User: A glycine, with no side chain at all, sits in a loop at the heart of the site on my target, the HTH-type transcriptional regulator Xre from unclassified Pseudovibrio.

The target sequence is MEKAAKQYESIGNRLRLIRDHTGLTQQEFAEKHGFNRARYNHWETGLRRISLDCAYKIRETYDITLDYIYLGREAGLPQSFIQTISKPTTKK

The starting nanobody is QVQLQESGGGLVQAGGSLRLSCAASGSLAGFVAYGWYRQAPGKEREFVATISWVGVTNYADSVKGRFTISRDNAKNTVYLQMNSLKPEDTAVYYCAVRIRESYGSTDYDLYWGQGTQVTVSS

A model of the two together, with the target as the first chain:
Amino acid sequence: MEKAAKQYESIGNRLRLIRDHTGLTQQEFAEKHGFNRARYNHWETGLRRISLDCAYKIRETYDITLDYIYLGREAGLPQSFIQTISKPTTKK
Amino acid sequence: QVQLQESGGGLVQAGGSLRLSCAASGSLAGFVAYGWYRQAPGKEREFVATISWVGVTNYADSVKGRFTISRDNAKNTVYLQMNSLKPEDTAVYYCAVRIRESYGSTDYDLYWGQGTQVTVSS
């Protein structure tokens, strides 16, 4: 039986990397930004797409670009976040 | 897996300071962050502070400006400097390590120390 693909998996994966940068659990990350935890989990798993208003809050907190969140473009990212997404040893 | 040893708890007068330490041993593959939590009698365990593997810190509002989390990567040790202590800071303090064992995991696996008692008297 074929599983349905999650439509927003790439966006969700990048949200997970942003949260790893902070070290916060889903509950802590959601509370910090005023998100409902269950809704945040749906964004991170890719079942739903994070809304622009909510993505903007993450950008305001960490200076992580909306182009990264939605499109995966790495230009303009903070150097500390680049360390989080570096490829050599991290299980991502 | 990961083992955690807290130290530095004790009895202190209000306004005083303590420094907690937590040494991690064992495998840290997939390490994401250290954290400090606390649990007062009759209350749920609450978040105090975290420091991510790249040095990003977060604090509970109740401790901001008074507590400082730091780490020594060479010793796999995390610290919590607690200043201007208040009686409401009285709790068992737990060190935690947050590990993502699998990329597909929804959240972290959390490993806990046994806790160290902090008592702040008036």
């Amino acid at each position: 039986m074929e599983k349905a693909a999650k439509q927003y998996e790439s966006i969700g994966n990048r949200l997970r990397l942003i949260r790893d940068h902070t070290g916060l659990t889903q509950q802590e990350f959601a509370e910090k930004h005023g998100f409902n935890r269950a809704r945040y989990n749906h964004w991170e798993t890719g079942l739903r797409r994070i809304s622009l208003d909510c993505a903007y809050k993450i950008r305001e907190t960490y200076d992580i670009t909306l182009d990264y969140i939605y499109l995966g473009r790495e230009a303009g990212l903070p150097q500390s976040f680049i360390q989080t997404i570096s490829k050599p040893t991290t299980k991502k | 897996q990961v083992q955690l040893q807290e130290s530095g708890g004790g009895l202190v007068q209000a306004g005083g300071s303590l420094r907690l330490s937590c040494a991690a041993s064992g495998s840290l593959a997939g390490f994401v962050a250290y954290g400090w939590y606390r649990q007062a009698p009759g209350k749920e365990r609450e978040f105090v502070a975290t420091i991510s593997w790249v040095g990003v810190t977060n604090y509970a509002d109740s401790v901001k400006g008074r507590f400082t989390i730091s780490r020594d990567n060479a010793k796999n040790t995390v610290y919590l400097q607690m200043n201007s202590l208040k009686p409401e800071d009285t709790a068992v303090y737990y060190c935690a390590v947050r590990i993502r064992e699998s990329y597909g995991s929804t959240d972290y696996d959390l490993y806990w120390g046994q806790g160290t008692q902090v008592t702040v008297s008036s």

Advisor: That is target G23, numbering each chain sequentially rather than by an antibody scheme. All structures and binding changes here are computed, and none is confirmed by measurement.

User: In the binder's CDR2, S52 hydrogen-bonds to the backbone of target H21 and rests against T22. Is binding impaired by S52A?

Advisor: No, it's predicted to be preserved. Alanine only grazes target D20 through G23, yet losing the hydrogen bond costs little here. The starting design stays.

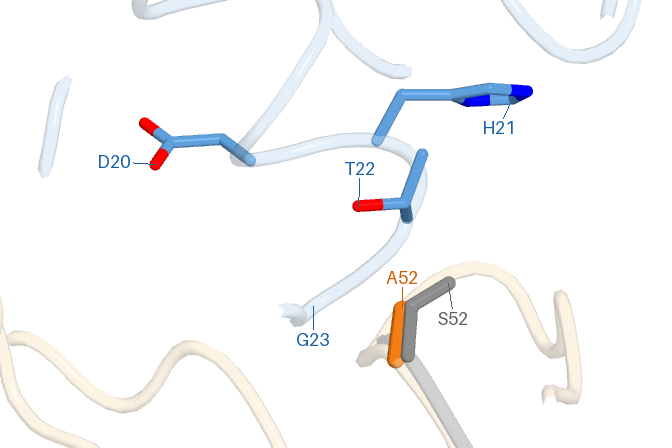
S52A beside target D20 to G23, with the old side chain gray, the new one orange and target residues blue. Only one of the repeated predictions is pictured each time, with dashes for its possible hydrogen bonds; the discussion ignores those that don't recur across predictions.

User: Binder W53 lies against target Q83 and T84. Might the W53Y mutant bind more poorly?

Advisor: No, the prediction is better binding, making this the best design so far. Tyrosine contacts target D20, K87, P88 and T89 and hydrogen-bonds to the K87 backbone. A ring tipped with a hydroxyl seems to suit the target's C-terminal tail.

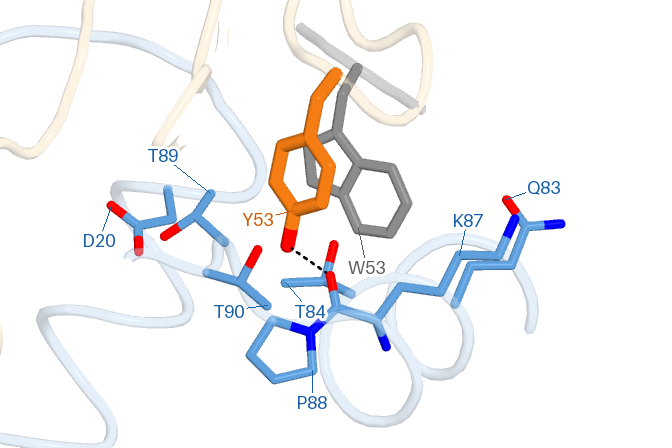
W53Y with target D20, Q83, T84 and K87 to T90.

User: Starting from that tyrosine and its hold on the tail, is it gain, loss or no change from Y53L?

Advisor: A predicted loss. Leucine makes no lasting contact, and binder V32 loses target T89. Hydrophobicity alone appears insufficient.

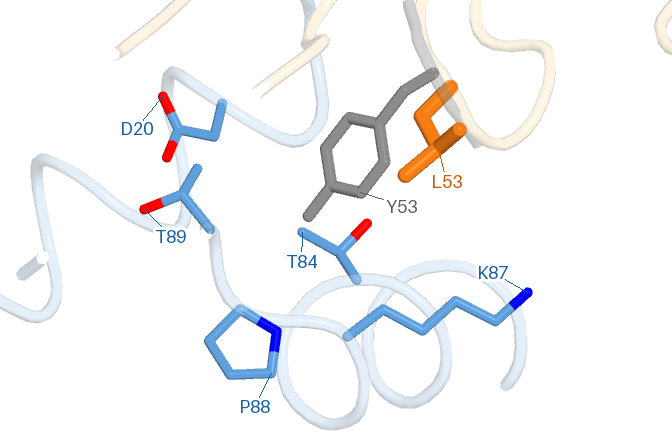
Y53L with target D20 and K87 to T89.

User: Say whether Y53T, swapping the same tail-binding tyrosine for a smaller hydroxyl residue, hurts or helps.

Advisor: It's expected to hurt. Threonine just brushes target K87, probably too short to take the ring's place.

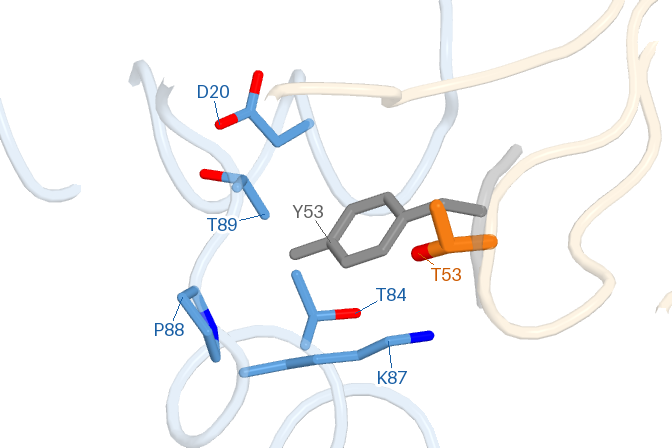
Y53T with target D20 and K87 to T89.

User: In CDR3, binder T106 hydrogen-bonds through its backbone to target R19. What would you anticipate from T106H?

Advisor: Essentially no predicted change, so threonine stays. Histidine adds contact with target T45 and keeps the backbone bond, which needs no particular side chain.

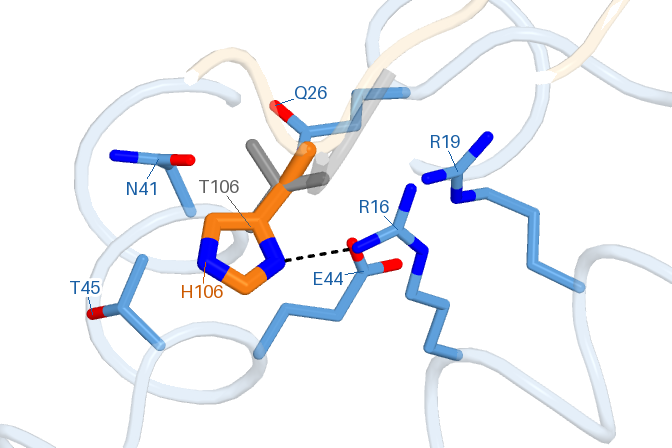
T106H with target R19, Q26 and T45.

User: Binder Y103 only skims target K92 in this design. Would Y103E disrupt binding?

Advisor: No, modelled binding looks undisturbed, and tyrosine stays. Glutamate merely skims target R16, forming no salt bridge despite the opposite charge.

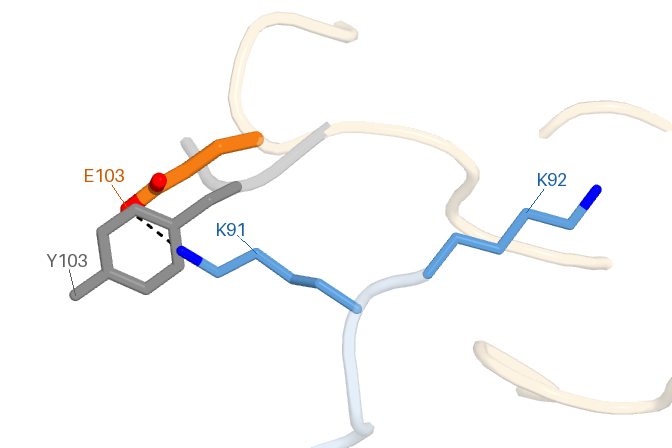
Y103E with target K91 and K92.

User: Binder S52 still holds the target's H21 backbone and T22. With Y53 now beside it, is binding impaired by S52A?

Advisor: Yes, this time it's predicted to be impaired. Alanine again makes only glancing contact, and Y53 loses both its bond to target K87 and its contact with T89. Serine may help position the tyrosine, so a mutation tolerated in one design can be costly in another.

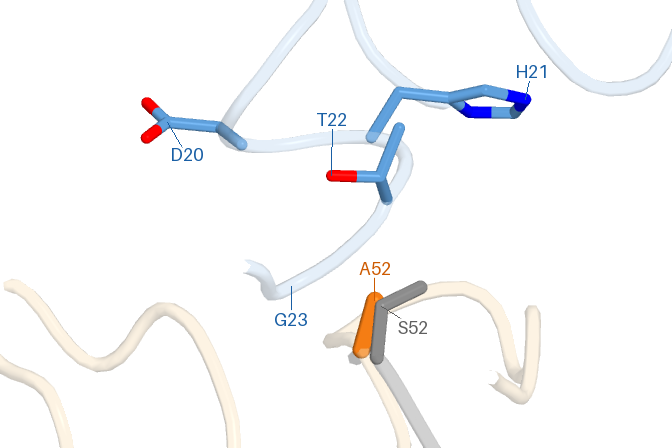
S52A in the Y53 design, with target D20 to G23.

User: Binder D107 forms salt bridges with target R19 and R37, touches T25 and Q26, and hydrogen-bonds to the Q26 backbone. Might D107W bind more poorly?

Advisor: Yes, much poorer binding is expected. No reliable bound arrangement emerges, so new contacts can't be described. A bulky neutral ring likely cannot replace a compact carboxylate paired with two arginines.

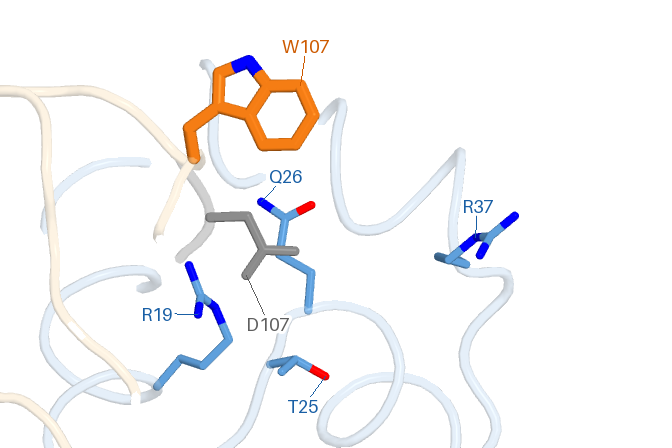
D107W with target R19, T25, Q26 and R37.

User: Back at binder Y53, which spans target D20 and the tail: gain, loss or no change from Y53K?

Advisor: A computed loss. Lysine finds no stable partner, even with target D20 nearby. Length without the ring seems inadequate.

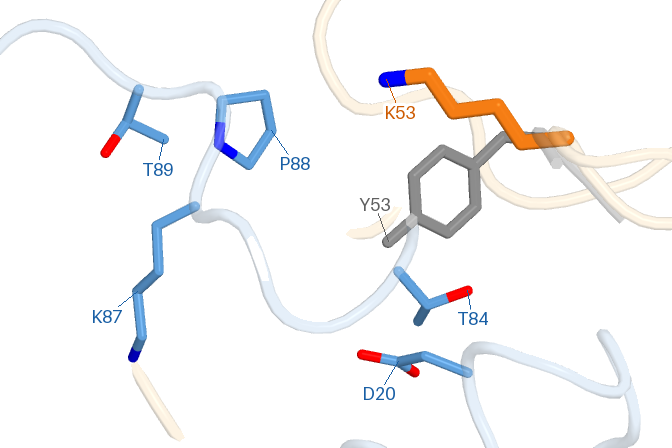
Y53K with target D20 and K87 to T89.

User: Binder G104 has no consistent target contact. Does G104R hurt or help?

Advisor: Neither, by prediction, so glycine stays. Arginine only grazes target R16 and apparently adds nothing useful.

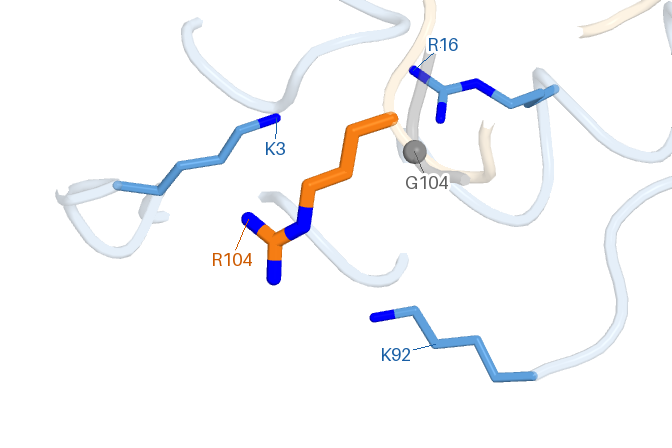
G104R with target K3, R16 and K92.

User: What would you anticipate from S52K, replacing the serine against target H21 and T22?

Advisor: A steep predicted decline, with no dependable model of the complex. A long, charged side chain probably can't fit so close to the target's backbone.

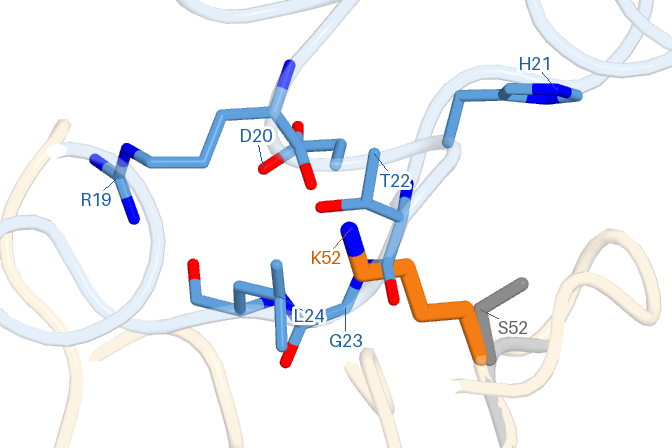
S52K laid onto the earlier design's pose, with target R19 to L24.

User: Binder Y53 bonds to the backbone of target K87. Would Y53D, offering that lysine a negative charge, disrupt binding?

Advisor: Yes, predicted binding weakens. Aspartate does form a salt bridge with K87, but the contacts with target D20, P88 and T89 disappear. One charge pair seems a poor trade for the ring's broad contact.

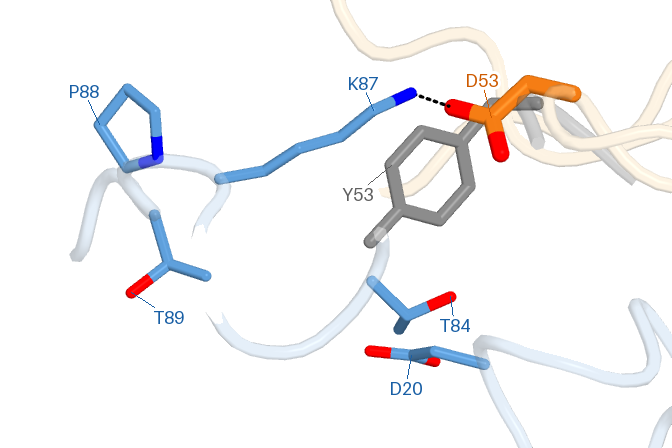
Y53D with target D20 and K87 to T89.

User: Binder T106 has its backbone bond to target R19. Is binding impaired by T106W?

Advisor: No, it should be preserved, and threonine stays. Tryptophan leans on target R16 and T45, with backbone bonds to R19 and Q26. As with histidine, extra contact brings no clear benefit.

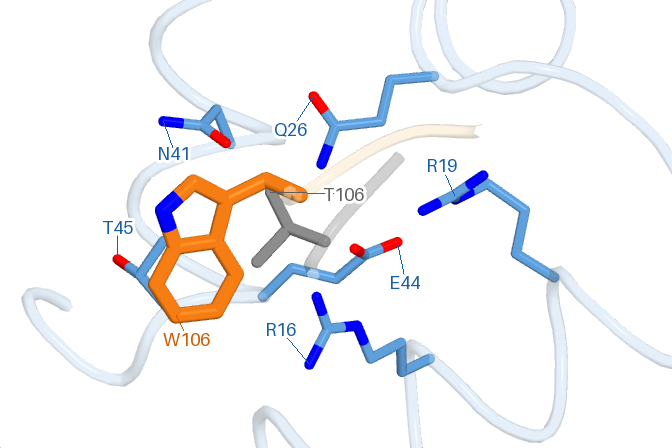
T106W with target R16, R19, Q26 and T45.

User: In CDR3, binder R98 hydrogen-bonds to the target's G23 backbone and forms a salt bridge with E28. Might R98H bind more poorly?

Advisor: No, far better binding is predicted, and it becomes the best design so far. Histidine keeps the G23 bond and gives up the salt bridge. Binder V32, Y37 and T50 gain packing against target D20, E28 and L24, respectively. The shorter side chain may let the surfaces settle closer together.

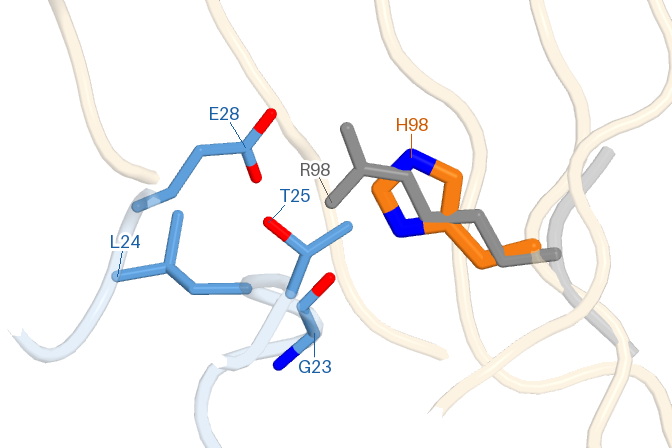
R98H with target G23, L24, T25 and E28.

User: With H98 in place, binder G104 still lacks a steady partner. Gain, loss or no change from G104Y?

Advisor: A predicted gain, giving a new best design so far. Tyrosine itself hardly reaches target K92, so its own contacts don't explain this. Binder R100 and Y103 now meet target T90 and K92, respectively, suggesting an indirect effect on the loop.

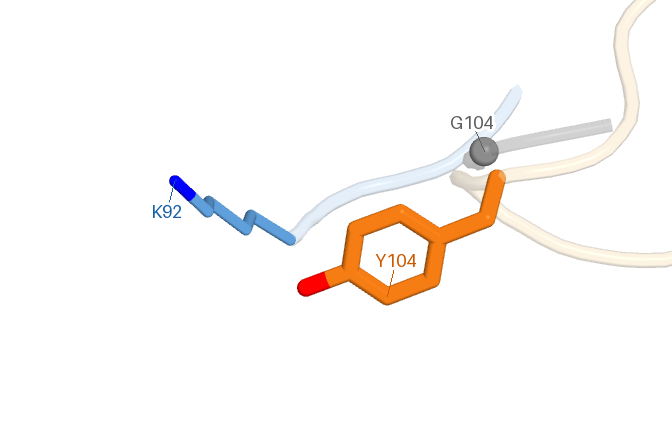
G104Y with target K92.

User: Binder R100 forms a salt bridge with target D20 and touches R16 and T90, but sits near the like charges of R16 and R19. Say whether R100F hurts or helps.

Advisor: It's predicted to hurt. Phenylalanine lies against target R16 and K91, but the salt bridge goes, and binder Y103 loses target K91 and K92. Those interactions probably outweigh relief from repulsion.

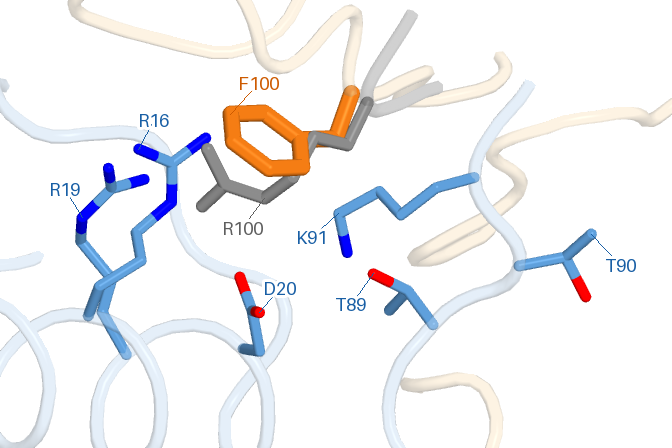
R100F with target R16, R19, D20, T90 and K91.

User: Binder S52 keeps its contacts with target H21 and T22. What would you anticipate from S52K now that H98 and Y104 are present?

Advisor: Again a large predicted decline, with no trustworthy pose. The CDR3 mutations apparently make no room for lysine.

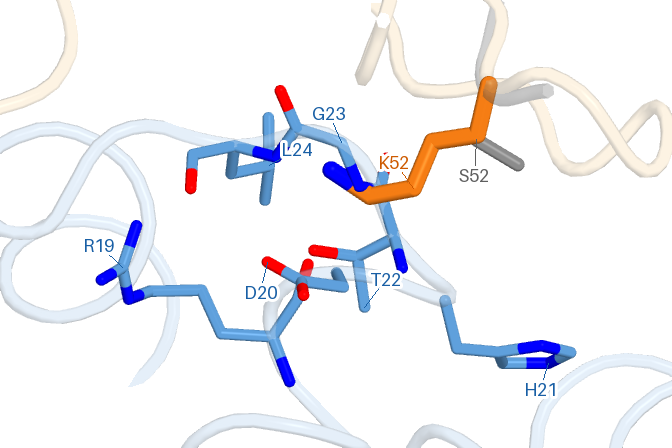
S52K placed on the pose of the design carrying H98 and Y104, with target R19 to L24.

User: Which design is best overall?

Advisor: The one with W53Y+R98H+G104Y. It is predicted to bind far better than the start, with a confidently modelled interface.

Its sequence is QVQLQESGGGLVQAGGSLRLSCAASGSLAGFVAYGWYRQAPGKEREFVATISYVGVTNYADSVKGRFTISRDNAKNTVYLQMNSLKPEDTAVYYCAVHIRESYYSTDYDLYWGQGTQVTVSS

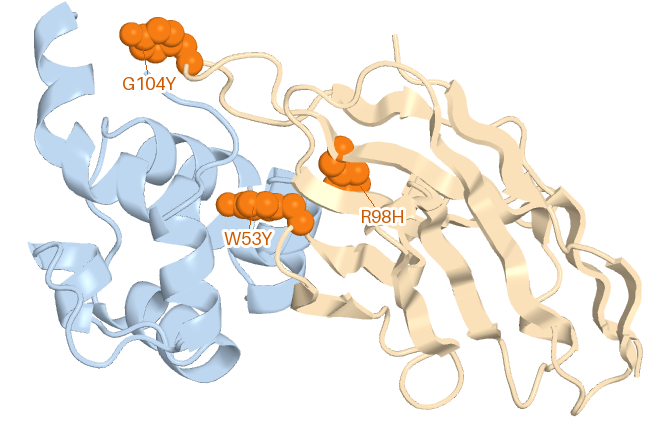
The final complex, with the target pale blue, the binder pale orange and the mutated side chains as orange spheres.

User: What does this target want from a binder?

Advisor: The predictions favor a close fit around target D20 to L24, with a small hydrogen-bonding serine at binder position 52 and histidine rather than arginine at 98, both bonding to the target's backbone. They favor aspartate at 107 for target R19 and R37, and arginine at 100 for target D20.

For the target's tail, tyrosine at binder position 53 beats every alternative tried, and tyrosine at 104 appears to help indirectly. Binder positions 103 and 106 tolerate the mutations tried, without benefit.

The predictions argue most strongly against lysine at 52 and tryptophan at 107, and also against losing the ring at 53 or trading the charge at 100 for phenylalanine.